Biochemist: How does a nanobody grip a surface where aromatic and aliphatic side chains lie among charged and polar loops? That is the problem at this site on a Bradyrhizobium protein with an alkaline proteinase inhibitor/outer membrane lipoprotein Omp19 domain.

The target sequence is MAGTWSGAGSVTLDDGSSERIRCRATYHVGGPRMTMNLTCASDAYKFNLAADVQAEGSAVSGNWSESSRNVNGSLEGRGGGGNFQVVASAPGFNADISMRTSGNRQSVTIRADSQFRGANITLSK

The starting nanobody is QLQLVESGGGLVQAGGSMRLSCAASRNVEYDIVGWHRQAPGKQRELVAKILEGGAKYADSVKGRFTISRDNTKNTVYLQMNSLKVEDTAVYYCAAADLFSREYYWGQGTQVTVSS

Structure prediction before any mutation:
Amino acid sequence: MAGTWSGAGSVTLDDGSSERIRCRATYHVGGPRMTMNLTCASDAYKFNLAADVQAEGSAVSGNWSESSRNVNGSLEGRGGGGNFQVVASAPGFNADISMRTSGNRQSVTIRADSQFRGANITLSK
Amino acid sequence: QLQLVESGGGLVQAGGSMRLSCAASRNVEYDIVGWHRQAPGKQRELVAKILEGGAKYADSVKGRFTISRDNTKNTVYLQMNSLKVEDTAVYYCAAADLFSREYYWGQGTQVTVSS
């Protein structure tokens, strides 16, 4: 899982519009801790995401941020072996995140009930 | 909190031009910012919106209206050209953070297009 990953996907907004995005992710893994930096951009807008998570068994918790918008929140859920099911939270915001990693391929699905409605991203390294 | 104040409305003859301004109390570059309008007896409708470098328009105003912004002044503009009587409405500025369901709304500015 550790290393630099790149790929593409789509973002859906509250008006039902869907835009193609290109993404790069970097993971650093040290024992039970993982950090992630994920940058995604379309022709119109971009996301600069970071996460710092800890594992205890299959339980996962940590923090996330989006630096362009100065949004900070928490992560909680379950994961292991590059597969995660977590909830990202901030005041007035919740998103369900599913991540599945198989070899050099990773899929990320995000669903939220905000102006940002969701994303589907496929990454490889 | 975010406060929005519209200005620039008034009376204009059909075929004329008008520029609306929406002054925000903070930088809104990374928010969805839009102009909505409500004509008498009609529902409020989106006219134009901007998010970072992308703009989208209602079909009824494409080619006539342009949304833009000046982030040094925290201001979003709606340039309205080739105005029609049908464009008569109260125009509202609205903004939302991408990670929120809620919009912040201005009080509105009246635009009246006379024939």
């Amino acid at each position: 899982m550790a290393g630099t990953w790149s790929g593409a996907g789509s973002v859906t907004l509250d008006d039902g519009s869907s835009e193609r995005i290109r993404c790069r992710a970097t993971y650093h893994v040290g024992g039970p801790r993982m950090t992630m930096n994920l940058t995604c951009a379309s022709d119109a807008y971009k996301f600069n995401l970071a996460a710092d998570v800890q594992a205890e068994g299959s339980a996962v918790s940590g923090n996330w941020s989006e630096s362009s918008r100065n949004v900070n929140g928490s992560l909680e859920g379950r994961g292991g072996g590059g597969n995660f099911q977590v909830v990202a939270s901030a005041p007035g915001f919740n998103a369900d995140i599913s991540m599945r990693t198989s070899g050099n391929r990773q899929s990320v699905t995000i669903r939220a009930d905000s102006q940002f409605r969701g994303a589907n991203i496929t990454l490889s390294k | 909190q975010l406060q929005l104040v519209e200005s620039g409305g008034g009376l204009v003859q059909a075929g004329g031009s008008m520029r609306l301004s929406c002054a925000a109390s903070r930088n809104v570059e990374y928010d969805i910012v839009g102009w909505h309008r409500q004509a008498p007896g009609k529902q409020r409708e989106l006219v134009a919106k901007i998010l970072e470098g992308g703009a989208k328009y209602a079909d009824s105003v494409k080619g006539r209206f342009t949304i833009s912004r000046d982030n040094t002044k925290n201001t979003v503009y709606l340039q309205m050209n080739s105005l029609k009587v049908e464009d008569t409405a109260v125009y509202y500025c609205a903004a939302a953070d991408l990670f929120s369901r809620e919009y912040y709304w201005g009080q509105g500015t009246q635009v009246t297009v006379s024939s």

Structural biologist: The structures are computed, so every effect on binding is a prediction, not a measurement. Numbering is sequential along each chain, with no antibody scheme. Each mutant is built from and compared with the incumbent, the best design so far.

Biochemist: What does R101→Q do in the binder's CDR3?

Structural biologist: Predicted binding is far weaker. The arginine lies against target D113, forming a salt bridge, and without it the model cannot place the nanobody reliably. That charge pair probably outweighs any repulsion from nearby target R117.

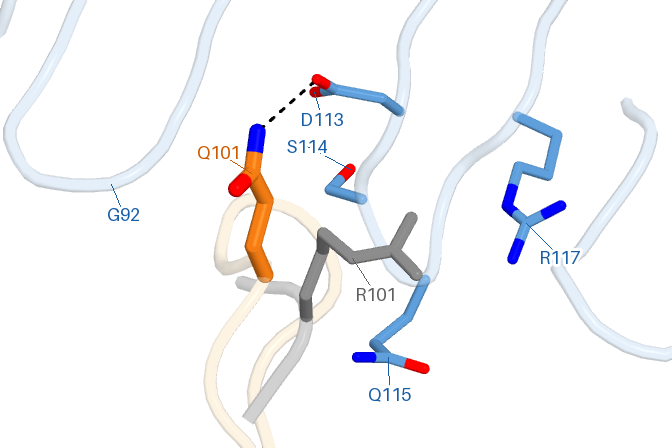
R101→Q near target D113, Q115 and R117, with the old side chain gray, the new one orange and target residues blue. Each close-up shows one of several predicted models, with close polar atoms joined by dashes; only those that persist from model to model count as bonds in the text.

Biochemist: And G54→V in CDR2, with D97→E and S100→G in CDR3?

Structural biologist: This mutant ranks better and becomes the incumbent. V54 rests against target A44, which glycine only grazed. E97 stays peripheral, and G100 keeps a backbone hydrogen bond to target Q115. Elsewhere, binder Y30, E52 and F99 gain contact with target K46, A44 and F116, respectively. No substitution can take the credit alone.

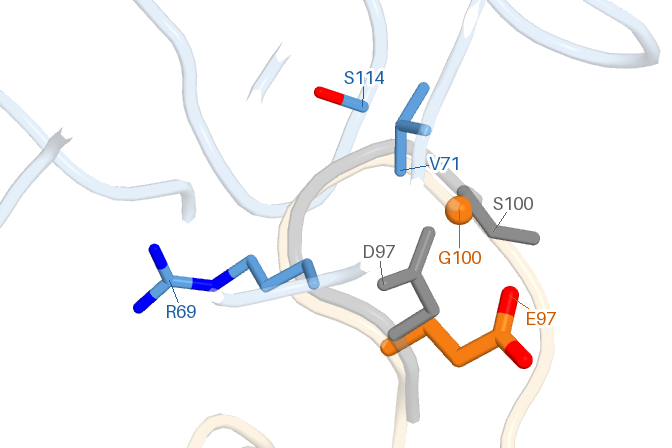
S100→G and D97→E with target R69, V71 and S114.

Biochemist: What about Y103→R in CDR3?

Structural biologist: Predicted binding is essentially unchanged, so the incumbent stays. Tyrosine leans on target Q115, whereas arginine hydrogen-bonds to it and forms a salt bridge with target D14. Some packing is lost elsewhere, perhaps offsetting those polar gains.

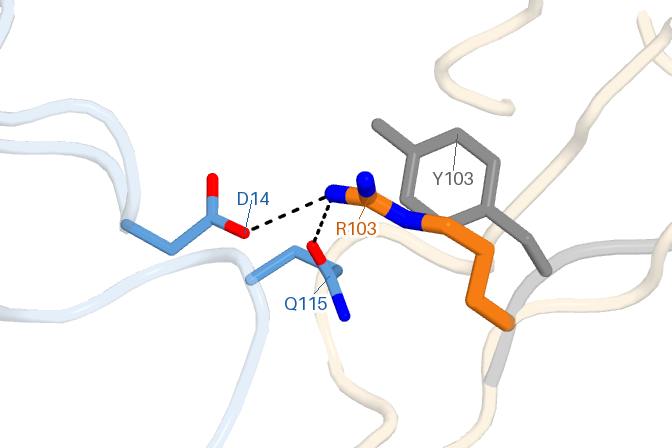
Y103→R beside target D14 and Q115.

Biochemist: Suppose Y30→P in CDR1 comes with F99→V and G100→L in CDR3.

Structural biologist: That ranks far worse, with no dependable bound arrangement. In the incumbent, Y30 contacts target K46, S68 and R69, while F99 nestles among target F47, V71, F93 and F116. Removing both rings could leave gaps, and leucine might crowd the loop, but these effects cannot be separated.

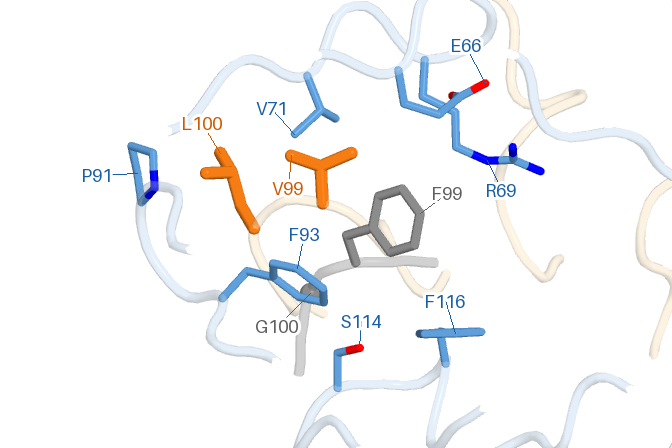
F99→V and G100→L laid onto the incumbent's pose, near target V71, F93 and F116.

Biochemist: How does L98→N fare, also in CDR3?

Structural biologist: It is far less likely to bind, by the model. Leucine fits against target F47, R69, Q115 and F116, with its backbone hydrogen-bonded to the target's S114–F116 stretch. The mutant has no convincing placement. Asparagine is similar in size, so the likely problem is burying a polar amide beside aromatic rings.

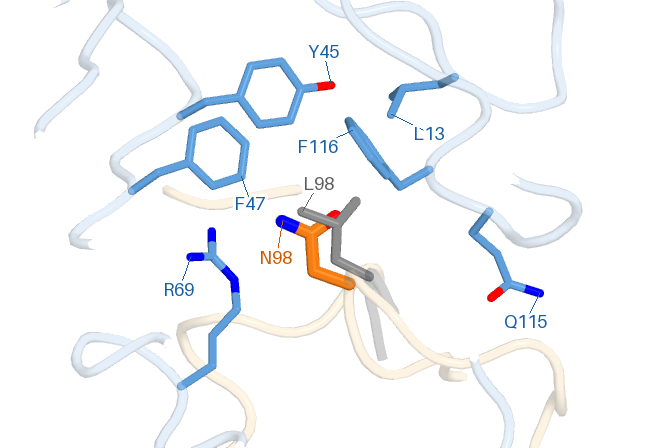
L98→N among target Y45, F47, R69 and F116.

Biochemist: And L98→D together with F99→W?

Structural biologist: The predicted effect is strongly negative, and the complex becomes uncertain. Aspartate brings charge to the nonpolar patch that leucine covers, while tryptophan may be too large for the phenylalanine's place by target V71 and F93. Either could be responsible.

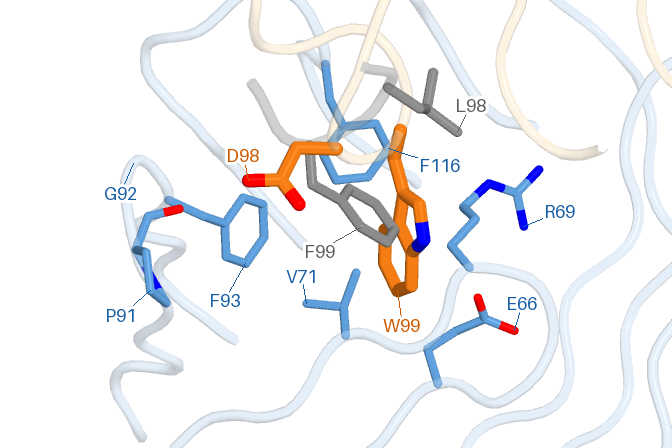
F99→W and L98→D with target R69, V71, F93 and F116.

Biochemist: Back in CDR2, what happens with G53→R?

Structural biologist: It is predicted to strengthen binding and is carried forward. The incumbent's glycine only brushes target A44. Arginine hydrogen-bonds to the backbone of target D43, and its own backbone pairs with that of A44. These bonds plausibly secure the loop, although binder E52 loses its contact with A44.

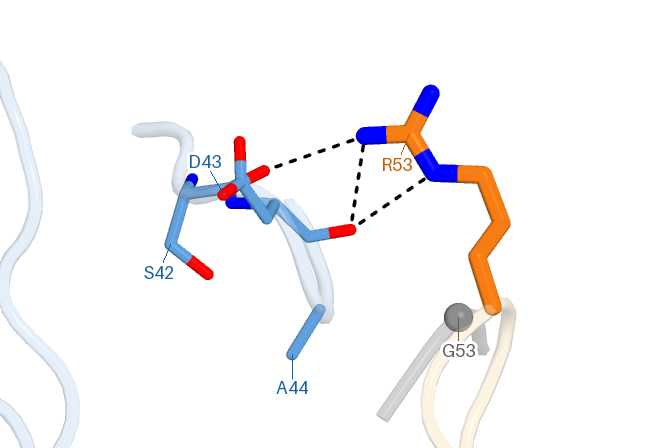
G53→R beside target S42, D43 and A44.

Biochemist: What about E52→F next door?

Structural biologist: Predicted binding is stronger, making this the incumbent. Glutamate touches target Y45, hydrogen-bonds to the backbone of target K46 and forms a salt bridge with target R69. Phenylalanine instead lies against target A44 and K46, and neighboring CDR2 residues gain contacts with target D43 and A44. Binder K56 loses its hydrogen bond to target S17. Closer packing seems worth more here than the polar bonds, which must compete with water.

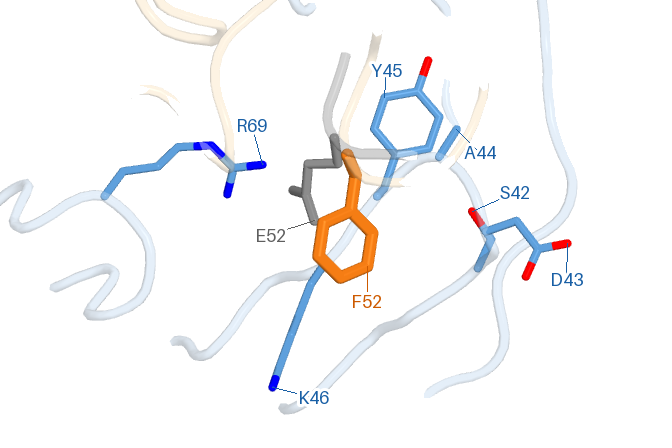
E52→F with target A44, Y45, K46 and R69.

Biochemist: And L51→F in the same loop?

Structural biologist: The mutant ranks worse, so leucine stays. Both side chains touch target A44 and Y45, and the contacts do not explain the difference.

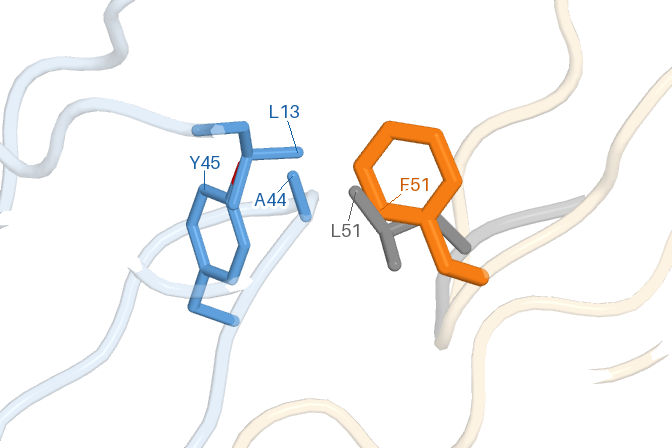
L51→F near target L13, A44 and Y45.

Biochemist: What does Y30→S do?

Structural biologist: It is predicted to weaken binding. Serine keeps the contact and backbone hydrogen bond with target R69 and adds a hydrogen bond to the backbone of target S68. However, it loses tyrosine's packing against target K46 and S68, which the new bond apparently cannot replace.

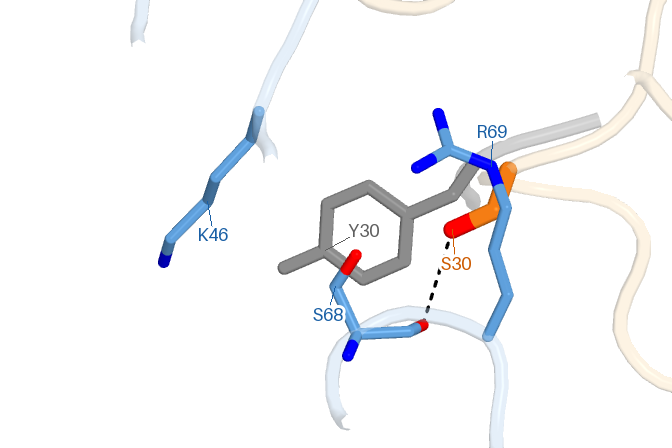
Y30→S beside target K46, S68 and R69.

Biochemist: How about L98→Y with F99→I?

Structural biologist: By the model, this mutant is much less likely to bind, and no trustworthy complex emerges. The incumbent's leucine and phenylalanine share target F47, R69 and F116. Swapping the aliphatic and aromatic positions keeps the pair largely hydrophobic, which suggests that shape matters too, though neither substitution is isolated.

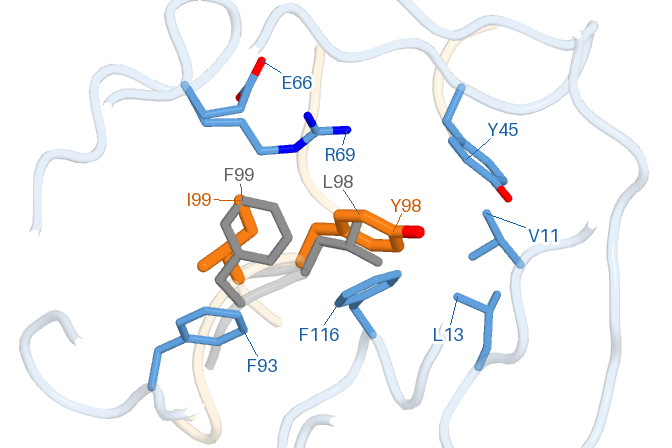
L98→Y and F99→I among target Y45, R69, F93 and F116.

Biochemist: What follows from V54→G and A55→I in CDR2?

Structural biologist: The predicted effect is positive, and both are kept. Position 54 returns to glycine, trading valine's packing against target D43 and A44 for a backbone hydrogen bond with D43. Neither residue at binder position 55 makes lasting contact with the target. The pair may favor a useful loop conformation, but their separate contributions are unknown.

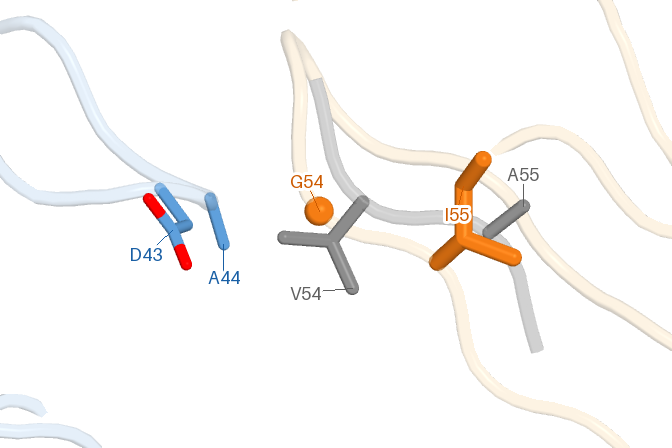
V54→G and A55→I near target D43 and A44.

Biochemist: And Y30→D?

Structural biologist: Predicted binding is much weaker. Aspartate keeps the contact and backbone bond with target R69 but forms no salt bridge. Packing against target K46 and S68 disappears, and binder F99 loses touch with target V71. As with serine, losing the ring probably hurts, and partly burying a carboxylate may add to the cost.

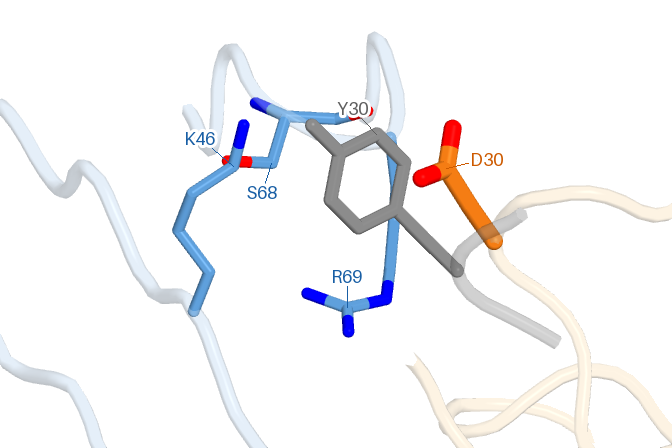
Y30→D beside target K46, S68 and R69.

Biochemist: What does L98→D do on its own?

Structural biologist: It ranks far worse, and the model settles on no binding mode. Leucine covers target Y45, F47 and F116 in this incumbent, and those rings presumably offer a charged group little in return for shedding its water. This substitution is damaging even without F99→W.

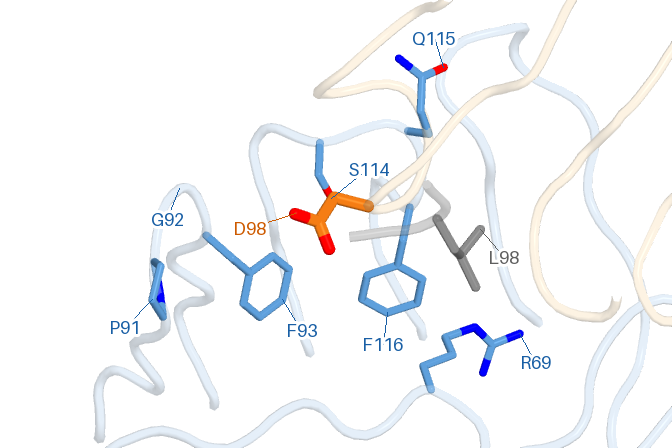
L98→D laid onto the incumbent's pose, with target R69, Q115 and F116.

Biochemist: What about R53→Q and K56→S in CDR2, plus R101→G?

Structural biologist: Together they are predicted to weaken binding greatly, leaving the nanobody's position unclear. In the incumbent, R53 bonds to target D43 through its backbone, K56 hardly reaches target D15, and R101 pairs with target D113. Losing that salt bridge is a reasonable suspect given R101→Q, but the other substitutions may contribute.

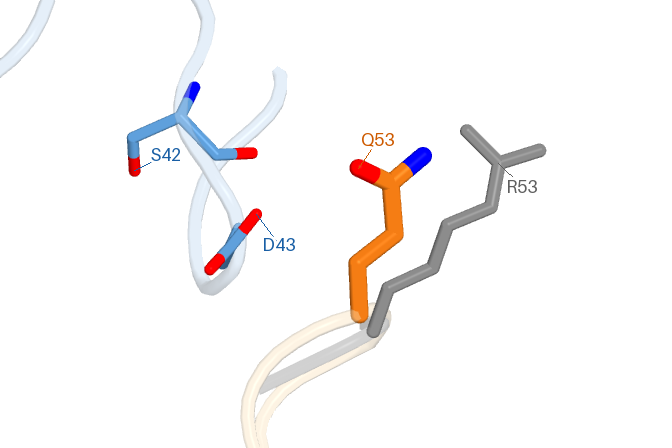
R53→Q laid onto the incumbent's pose, beside target S42 and D43.

Biochemist: And Y103→P?

Structural biologist: The predicted effect is negative. Proline scarcely meets target Q115, where tyrosine rests. Arginine keeps an interaction with Q115 and is tolerated, so the cost may come from losing that contact or from proline's constrained backbone.

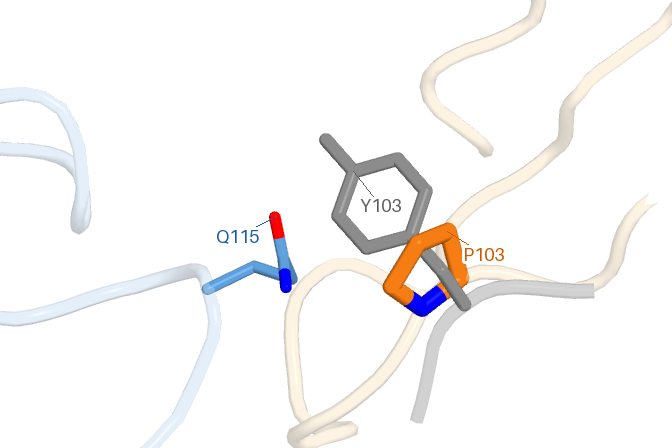
Y103→P beside target Q115.

Biochemist: Which design comes out best overall?

Structural biologist: The one carrying E52→F, G53→R, A55→I, D97→E and S100→G. It ranks far better than the start, and its interface is modelled with confidence.

Its sequence is QLQLVESGGGLVQAGGSMRLSCAASRNVEYDIVGWHRQAPGKQRELVAKILFRGIKYADSVKGRFTISRDNTKNTVYLQMNSLKVEDTAVYYCAAAELFGREYYWGQGTQVTVSS

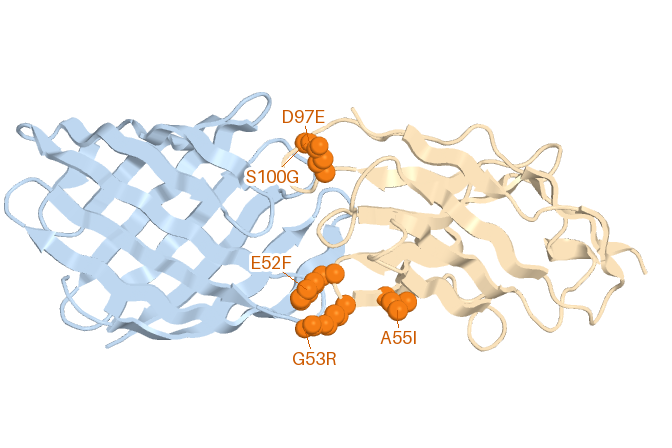
The whole final complex, with the target pale blue, the binder pale orange and side chains that differ from the start as orange spheres.

Biochemist: So what does this target want from a binder?

Structural biologist: The predictions favor a hydrophobic center, with binder L98 and F99 fitted against target F47, F116 and their neighbors. Around it, they favor an aromatic ring at binder position 30, arginine at 101 to pair with target D113, and a side chain at 103 that reaches target Q115. In CDR2, they prefer leucine at 51 and phenylalanine at 52 against target A44 and Y45, with R53 and G54 making backbone bonds to target D43. They argue against a polar or charged residue at 98, reshaping the 98–99 pair, small polar residues at 30, phenylalanine at 51, proline at 103 and losing the positive charge at 101.